User: The target is Peptidase M23 from Streptomyces: MRMKRTLALLVASAAVTLGMATPASAYACNTGFFCLYYNSNQGGARWFTDGDVPNLAGEIFTTWANGEGEPVKNNAASTQNASNYCYRVYYNSYYAGPYDTVQAHTSRNLVNTYNNNASVRDLIC

The starting minibinder is: RRRYDVPFSSDVSSPAAAFDELRDAKRRRAAARGVDVSELSQDDFEAIYQAFARAVRRSLRRFGISYVEMYRRFRRVIESA

The predicted pose of the binder on its target:
């Protein structure tokens, strides 16, 4: 085996992947779930769901990162959708008011609901 | 739609009963993983918290425990041996 050539490819791939995927975000979203993050760009503490949450009151960011232990309601800045469903994050409880749509298997910062978020639900879109 | 399912009683007789059930759930999870309770992952703790909180948070509120205080007590239980 050409060990020197293999090492170069491995190092380059690992460095790029690690540098782009993990350092500031703390925790990637669980496969099959929808995640909200305390900070923009999937940074800080995470909260996750596998379905509709009509009122984020009582939900808490639980990963060991910035924002851990803080209420989720009105405190989420970004999203990662690791599910096969479209999700919407709403300004008001019970899926009311302005919203941001997050396509299946995408990540994005919240815009219309940045730090003003009270419910989430899945849908087909 | 799949949710990480650790069953908890929703109609608790006291806060102490709820947190005792939580201690048991922690031990059962570690046994299922084949590890000591100190080796449980953060994903395990988050899944246990969500199941626990959804089951008991309304009852604990009636006992005067805020959602933030419920999480703080959860953390102390999970971090203890």
């Amino acid at each position: 085996m050409r060990m020197k050539r293999t090492l170069a490819l491995l190092v380059a791939s690992a460095a790029v992947t690690l540098g782009m995927a993990t350092p500031a975000s703390a925790y990637a979203c669980n496969t099959g779930f929808f995640c909200l993050y305390y900070n923009s760009n999937q940074g800080g503490a995470r909260w996750f769901t596998d379905g509709d949450v009509p009122n984020l009151a009582g939900e808490i960011f639980t990963t060991w990162a910035n924002g851990e232990g803080e209420p989720v309601k009105n405190n989420a800045a970004s999203t990662q959708n690791a599910s096969n469903y479209c999700y919407r994050v709403y300004y008001n409880s019970y899926y009311a008011g302005p919203y941001d749509t997050v396509q299946a298997h995408t990540s994005r910062n919240l815009v219309n609901t940045y730090n003003n978020n009270a419910s989430v639900r899945d849908l087909i879109c | 739609r799949r949710r990480y399912d650790v069953p908890f009683s929703s109609d608790v007789s006291s806060p102490a009963a709820a947190f005792d059930e939580l201690r048991d759930a922690k031990r059962r999870r570690a046994a299922a993983r084949g590890v000591d309770v100190s080796e449980l992952s953060q994903d395990d703790f988050e899944a246990i918290y969500q199941a626990f909180a959804r089951a008991v948070r309304r009852s604990l509120r009636r006992f005067g425990i805020s959602y933030v205080e419920m999480y703080r007590r959860f953390r102390r239980v999970i971090e203890s041996a």

Every structure and effect on binding here is a computer prediction, not a measurement.

The first round is Arg57Asn, in the binder's helix 2. Arg57 lies against target Gly58 and forms a salt bridge with target Glu59. What happens?

Expert: Predicted binding is reduced, and the variant has no reliable pose. Asparagine is short and neutral, so it probably cannot replace the salt bridge. The starting design remains the template, the best design so far, on which each change is made.

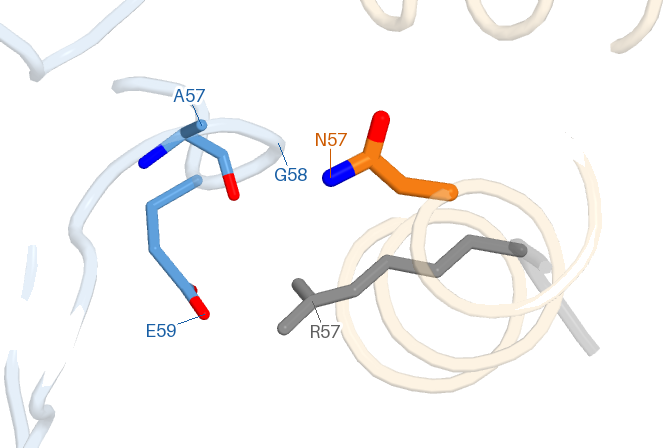
Arg57Asn overlaid on the template's pose, with the old side chain gray, the new one orange, and target Ala57, Gly58 and Glu59 blue. Dashes in these pictures mark polar contacts in a single prediction; only those that persist from model to model count as bonds in the text.

User: Gln42, also in helix 2, rests against target Thr63 and Trp64. What about Gln42Ile?

Expert: The change is expected to hurt, and the binder's placement becomes uncertain. Branched isoleucine may fit this loop less well than flexible, polar glutamine.

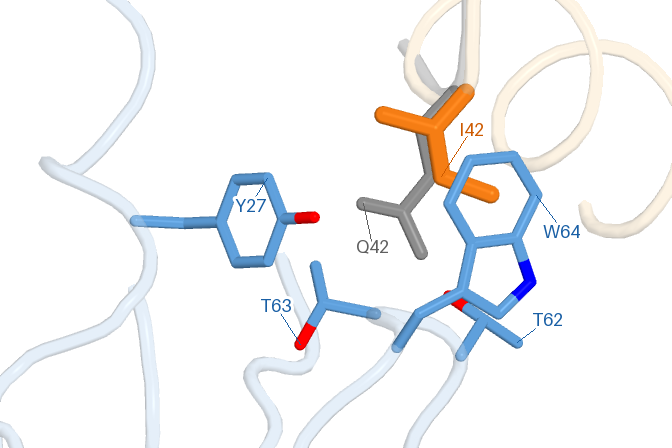
Gln42Ile overlaid on the template's pose, near target Tyr27, Thr63 and Trp64.

User: Glu46 in helix 2 pairs with target Arg46 and hydrogen-bonds to target Thr62 and the Thr63 backbone. How does Glu46Ile fare?

Expert: It is predicted to destabilize the complex, and no dependable pose emerges. Isoleucine's side chain offers neither charge nor hydrogen bonds, which this polar patch likely needs.

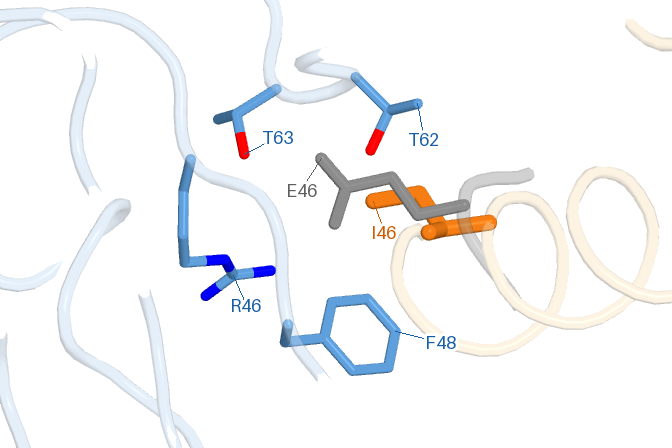
Glu46Ile beside target Arg46, Phe48, Thr62 and Thr63.

User: In helix 3, Tyr71 contacts target Ile60, Thr62, Glu68 and Gly69, with a hydrogen bond to Glu68. What does Tyr71Leu do?

Expert: It gives a predicted loss, with the new contacts unresolved. Leucine is hydrophobic, but probably cannot stand in for the broad ring and its hydroxyl.

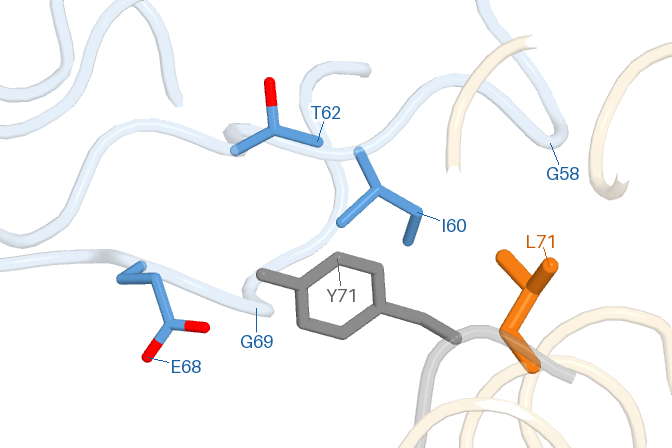
Tyr71Leu overlaid on the template's pose, near target Ile60, Thr62, Glu68 and Gly69.

User: A turn further along, Arg75 leans on target Trp64 and forms a salt bridge with target Glu68. And Arg75Gln?

Expert: Predicted binding falls, and the binder cannot be placed reliably. Glutamine stays polar but gives up charge and reach, both plausibly useful here.

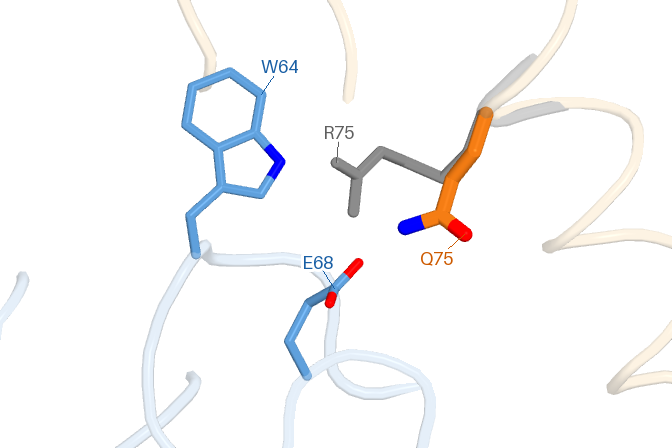
Arg75Gln overlaid on the template's pose, near target Trp64 and Glu68.

User: Tyr67, early in helix 3, touches target Gly58. What comes of Tyr67Pro?

Expert: This is predicted to stabilize the complex, and it becomes the template. Pro67 contacts both target Gly58 and Ile60, while binder Tyr49 loses its contact with Ile60. A compact residue may sit better against this loop, and proline is often tolerated near the start of a helix.

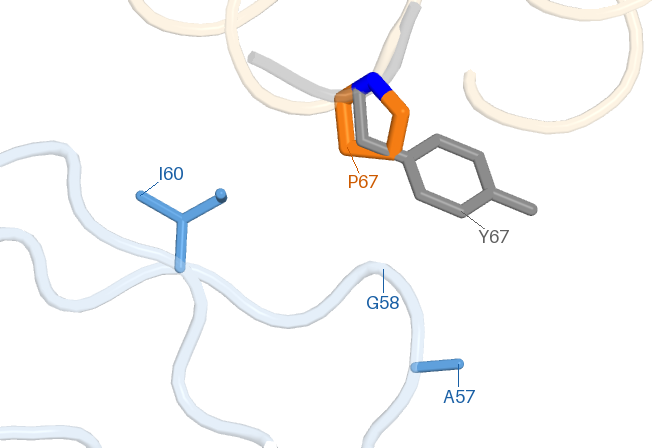
Tyr67Pro beside target Ala57, Gly58 and Ile60.

User: Ala47 in helix 2 only grazes target Phe48. What about Ala47Met?

Expert: The result is a large predicted gain, and Met47 joins Pro67 in the template. Methionine lies against target Phe33 and Phe48. Its long, flexible side chain probably buries aromatic surface that alanine leaves uncovered.

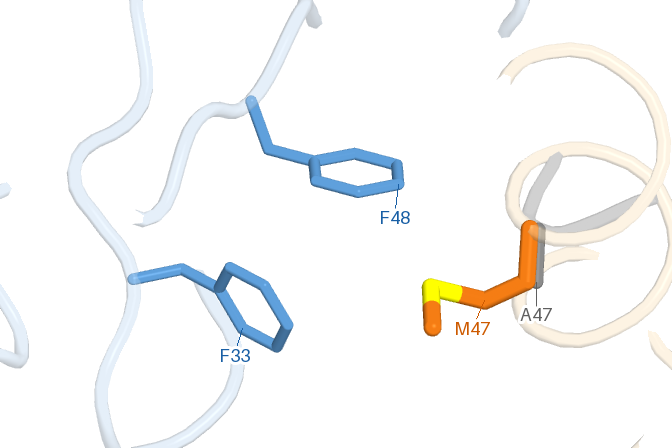
Ala47Met beside target Phe33 and Phe48.

User: Ile65 sits in a binder loop and makes no lasting contact with the target. Does Ile65Val matter?

Expert: Predicted binding is essentially unchanged, so the template keeps Ile65. Valine has no consistent target contact either, which likely explains the tolerance, although binder Arg57 loses a hydrogen bond to the backbone of target Gly58.

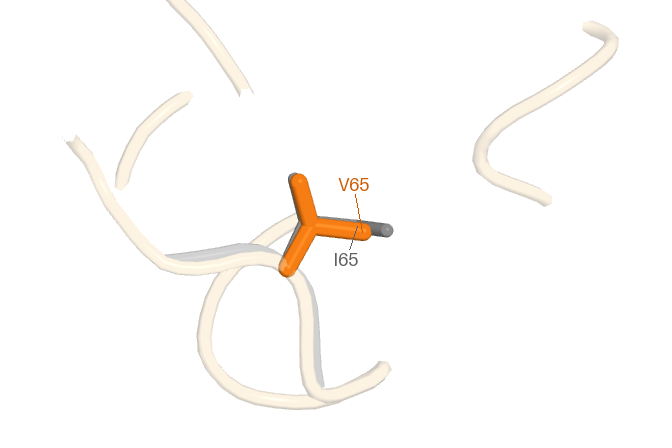
Ile65Val, with no target residue close enough to be drawn.

User: Back to Arg75, which still meets target Trp64 and Glu68. How does Arg75Ala do?

Expert: Predicted binding is sharply reduced. Ala75 loses both partners and merely brushes target Arg5. Together with the glutamine result, this suggests the site needs a long, positively charged side chain.

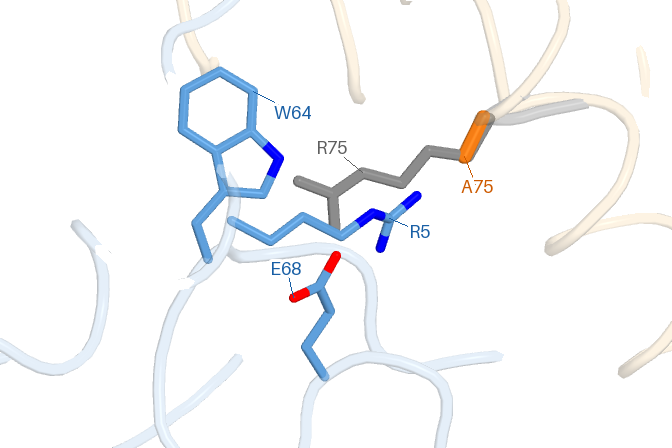
Arg75Ala with target Arg5, Trp64 and Glu68.

User: Gln50 in helix 2 rests on target Phe48, in a strand, and hydrogen-bonds to its backbone. What does Gln50Arg bring?

Expert: It brings a predicted loss. Arginine keeps those contacts and adds a salt bridge to target Asp50, but binder Asp43 loses its hydrogen bond to target Asn30. The larger residue may shift the helix, though the contacts do not clearly explain the result.

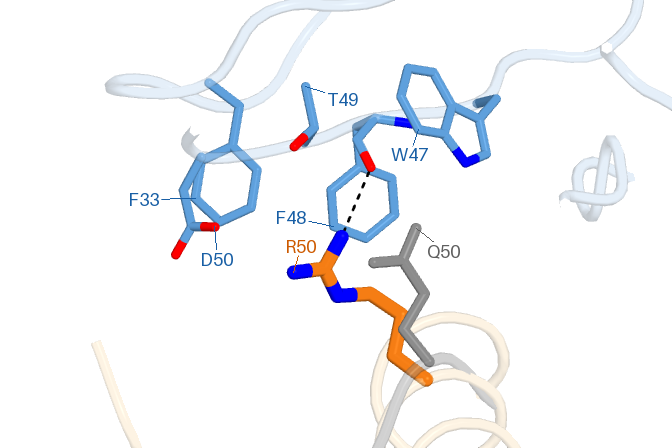
Gln50Arg beside target Phe33, Phe48 and Asp50.

User: Phe45 in helix 2 lies against target Trp64. What happens with Phe45Ser?

Expert: Predicted binding stays about level, and the template retains Phe45. Serine hardly reaches Trp64, and binder Gln42 loses a hydrogen bond to the backbone of target Thr62. The aromatic contact apparently contributes little.

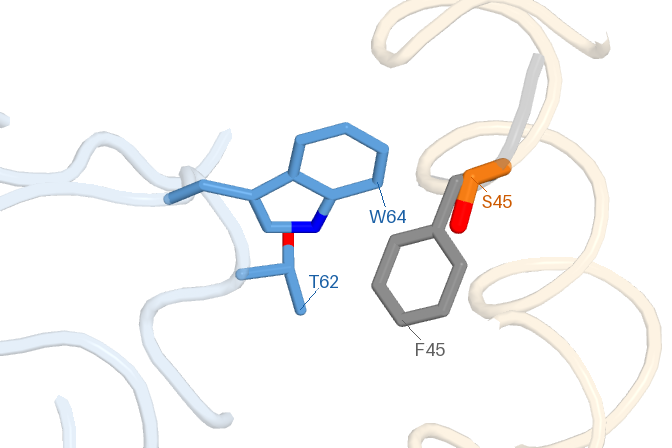
Phe45Ser beside target Thr62 and Trp64.

User: Tyr71Glu replaces the ring lying across target Ile60, Thr62, Glu68 and Gly69. What is the prediction?

Expert: It is expected to hurt badly, and no trustworthy pose results. Glutamate removes the ring and would put a negative charge near target Glu68, so lost packing and repulsion may both contribute.

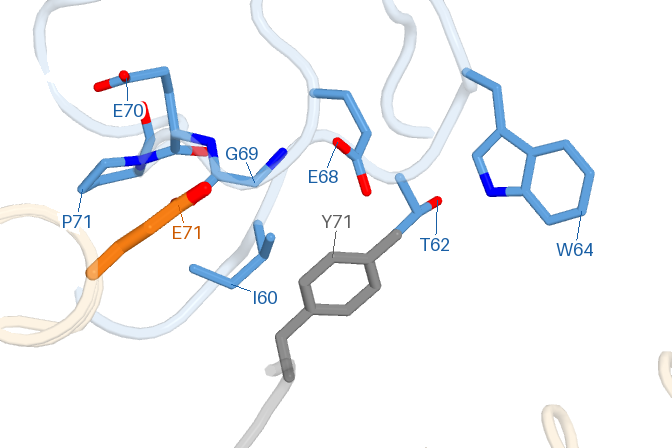
Tyr71Glu overlaid on the template's pose, near target Ile60, Thr62, Glu68 and Gly69.

User: Pro67 contacts target Gly58 and Ile60. How about Pro67Arg?

Expert: That is predicted to destabilize the complex strongly. Yet Arg67 keeps both contacts, reaches target Pro71 and hydrogen-bonds to the backbone of target Ala57. Elsewhere, the binder's Arg3 backbone gains a hydrogen bond to target Asp50, and its Tyr49 regains target Ile60. Against that, binder Gln42 loses a hydrogen bond to the target Trp64 backbone, and binder Val68 loses touch with target Pro71. The bulky side chain may force a poorer overall fit despite the added contacts.

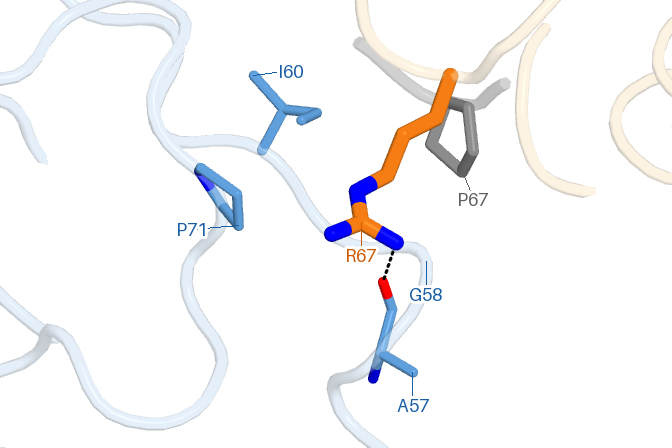
Pro67Arg beside target Ala57, Gly58, Ile60 and Pro71.

User: Pro67Tyr puts the starting residue back where proline meets target Gly58 and Ile60, now with Met47 in the binder. What follows?

Expert: A large predicted loss follows, leaving the pose uncertain. Bulk again seems unwelcome against this loop, even with Met47 present.

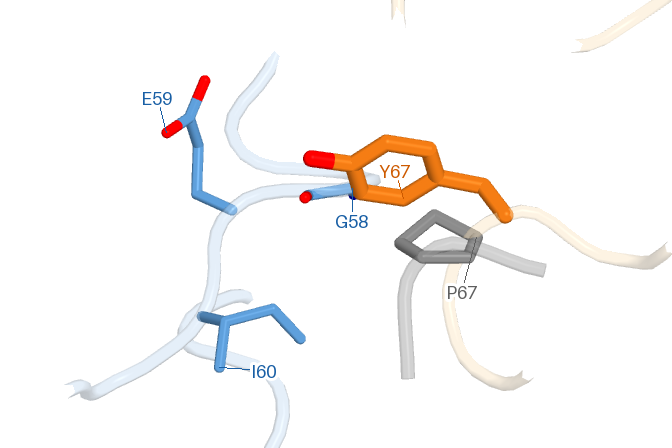
Pro67Tyr overlaid on the template's pose, near target Gly58, Glu59 and Ile60.

User: And Gln50Pro, at the glutamine that touches target Phe48 and bonds to its backbone?

Expert: Predicted binding is greatly reduced, with no well-defined placement. Proline cannot donate that hydrogen bond and, this far into helix 2, probably distorts a helix that carries much of the interface.

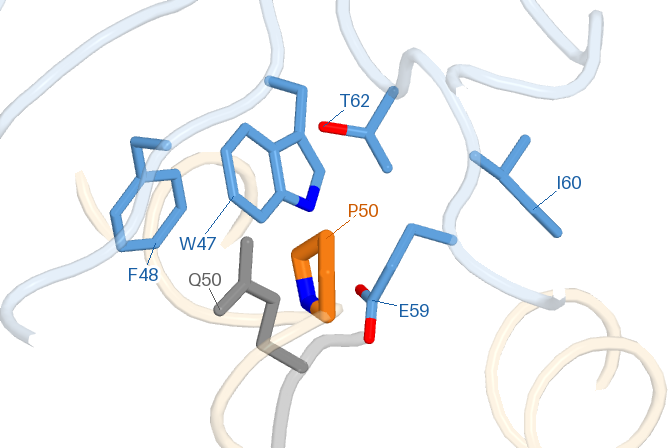
Gln50Pro with target Trp47, Phe48, Glu59, Ile60 and Thr62.

User: What does Pro67Ala do, where proline sits against target Gly58 and Ile60?

Expert: Predicted binding is improved, and Ala67 enters the template. It keeps both contacts, while binder Gln42 loses a hydrogen bond to the target Trp64 backbone, so the contacts do not explain the gain. Alanine may preserve the compact fit while constraining the backbone less.

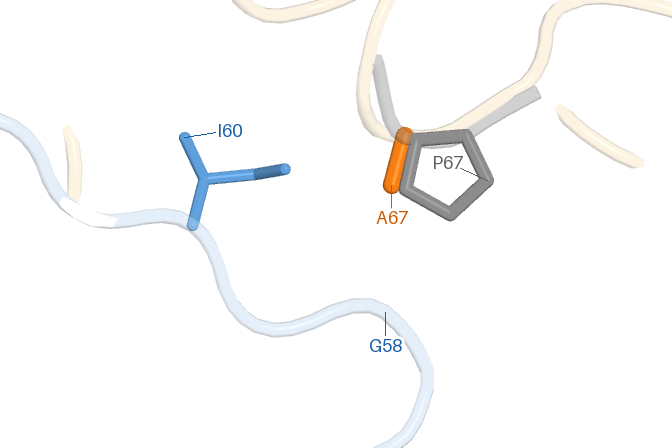
Pro67Ala beside target Gly58 and Ile60.

User: Which design ranks highest overall?

Expert: The one carrying Ala47Met and Tyr67Ala, which has a confidently modelled interface and is predicted to bind far better than the start: RRRYDVPFSSDVSSPAAAFDELRDAKRRRAAARGVDVSELSQDDFEMIYQAFARAVRRSLRRFGISAVEMYRRFRRVIESA

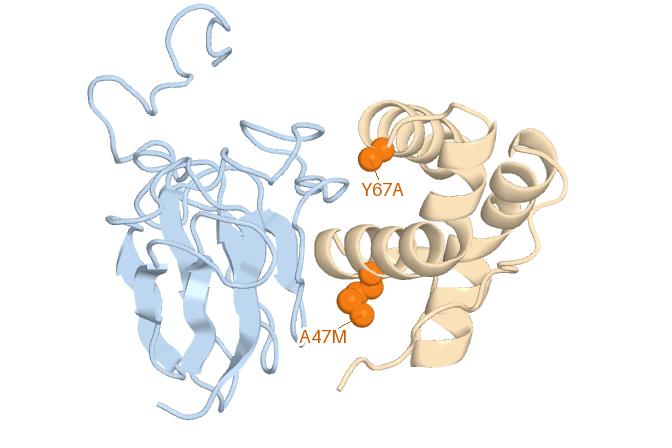
The whole final complex, with the target pale blue, the binder pale orange, and the changed side chains, Met47 and Ala67, as orange spheres.

User: What does this target want from a binder?

Expert: The predictions favor an interface carried by helices 2 and 3, with a long hydrophobic side chain at binder position 47 over target Phe33 and Phe48, and a small one at 67 against target Gly58 and Ile60. They also favor keeping Tyr71, whose ring covers the target loop and whose hydroxyl can hydrogen-bond there.

Around these, they favor matched charges: binder Glu46 with target Arg46, binder Arg57 with target Glu59, and binder Arg75 with target Glu68 beside Trp64. Glutamine is preferred to the alternatives tried at binder positions 42 and 50, whereas 45 tolerates serine and 65 tolerates valine.

They disfavor bulk at 67, proline at 50, leucine or an acid at 71, and neutral replacements for those charged residues. An extra salt bridge or hydrogen bond does not by itself ensure a predicted gain, as arginine at 50 and 67 shows.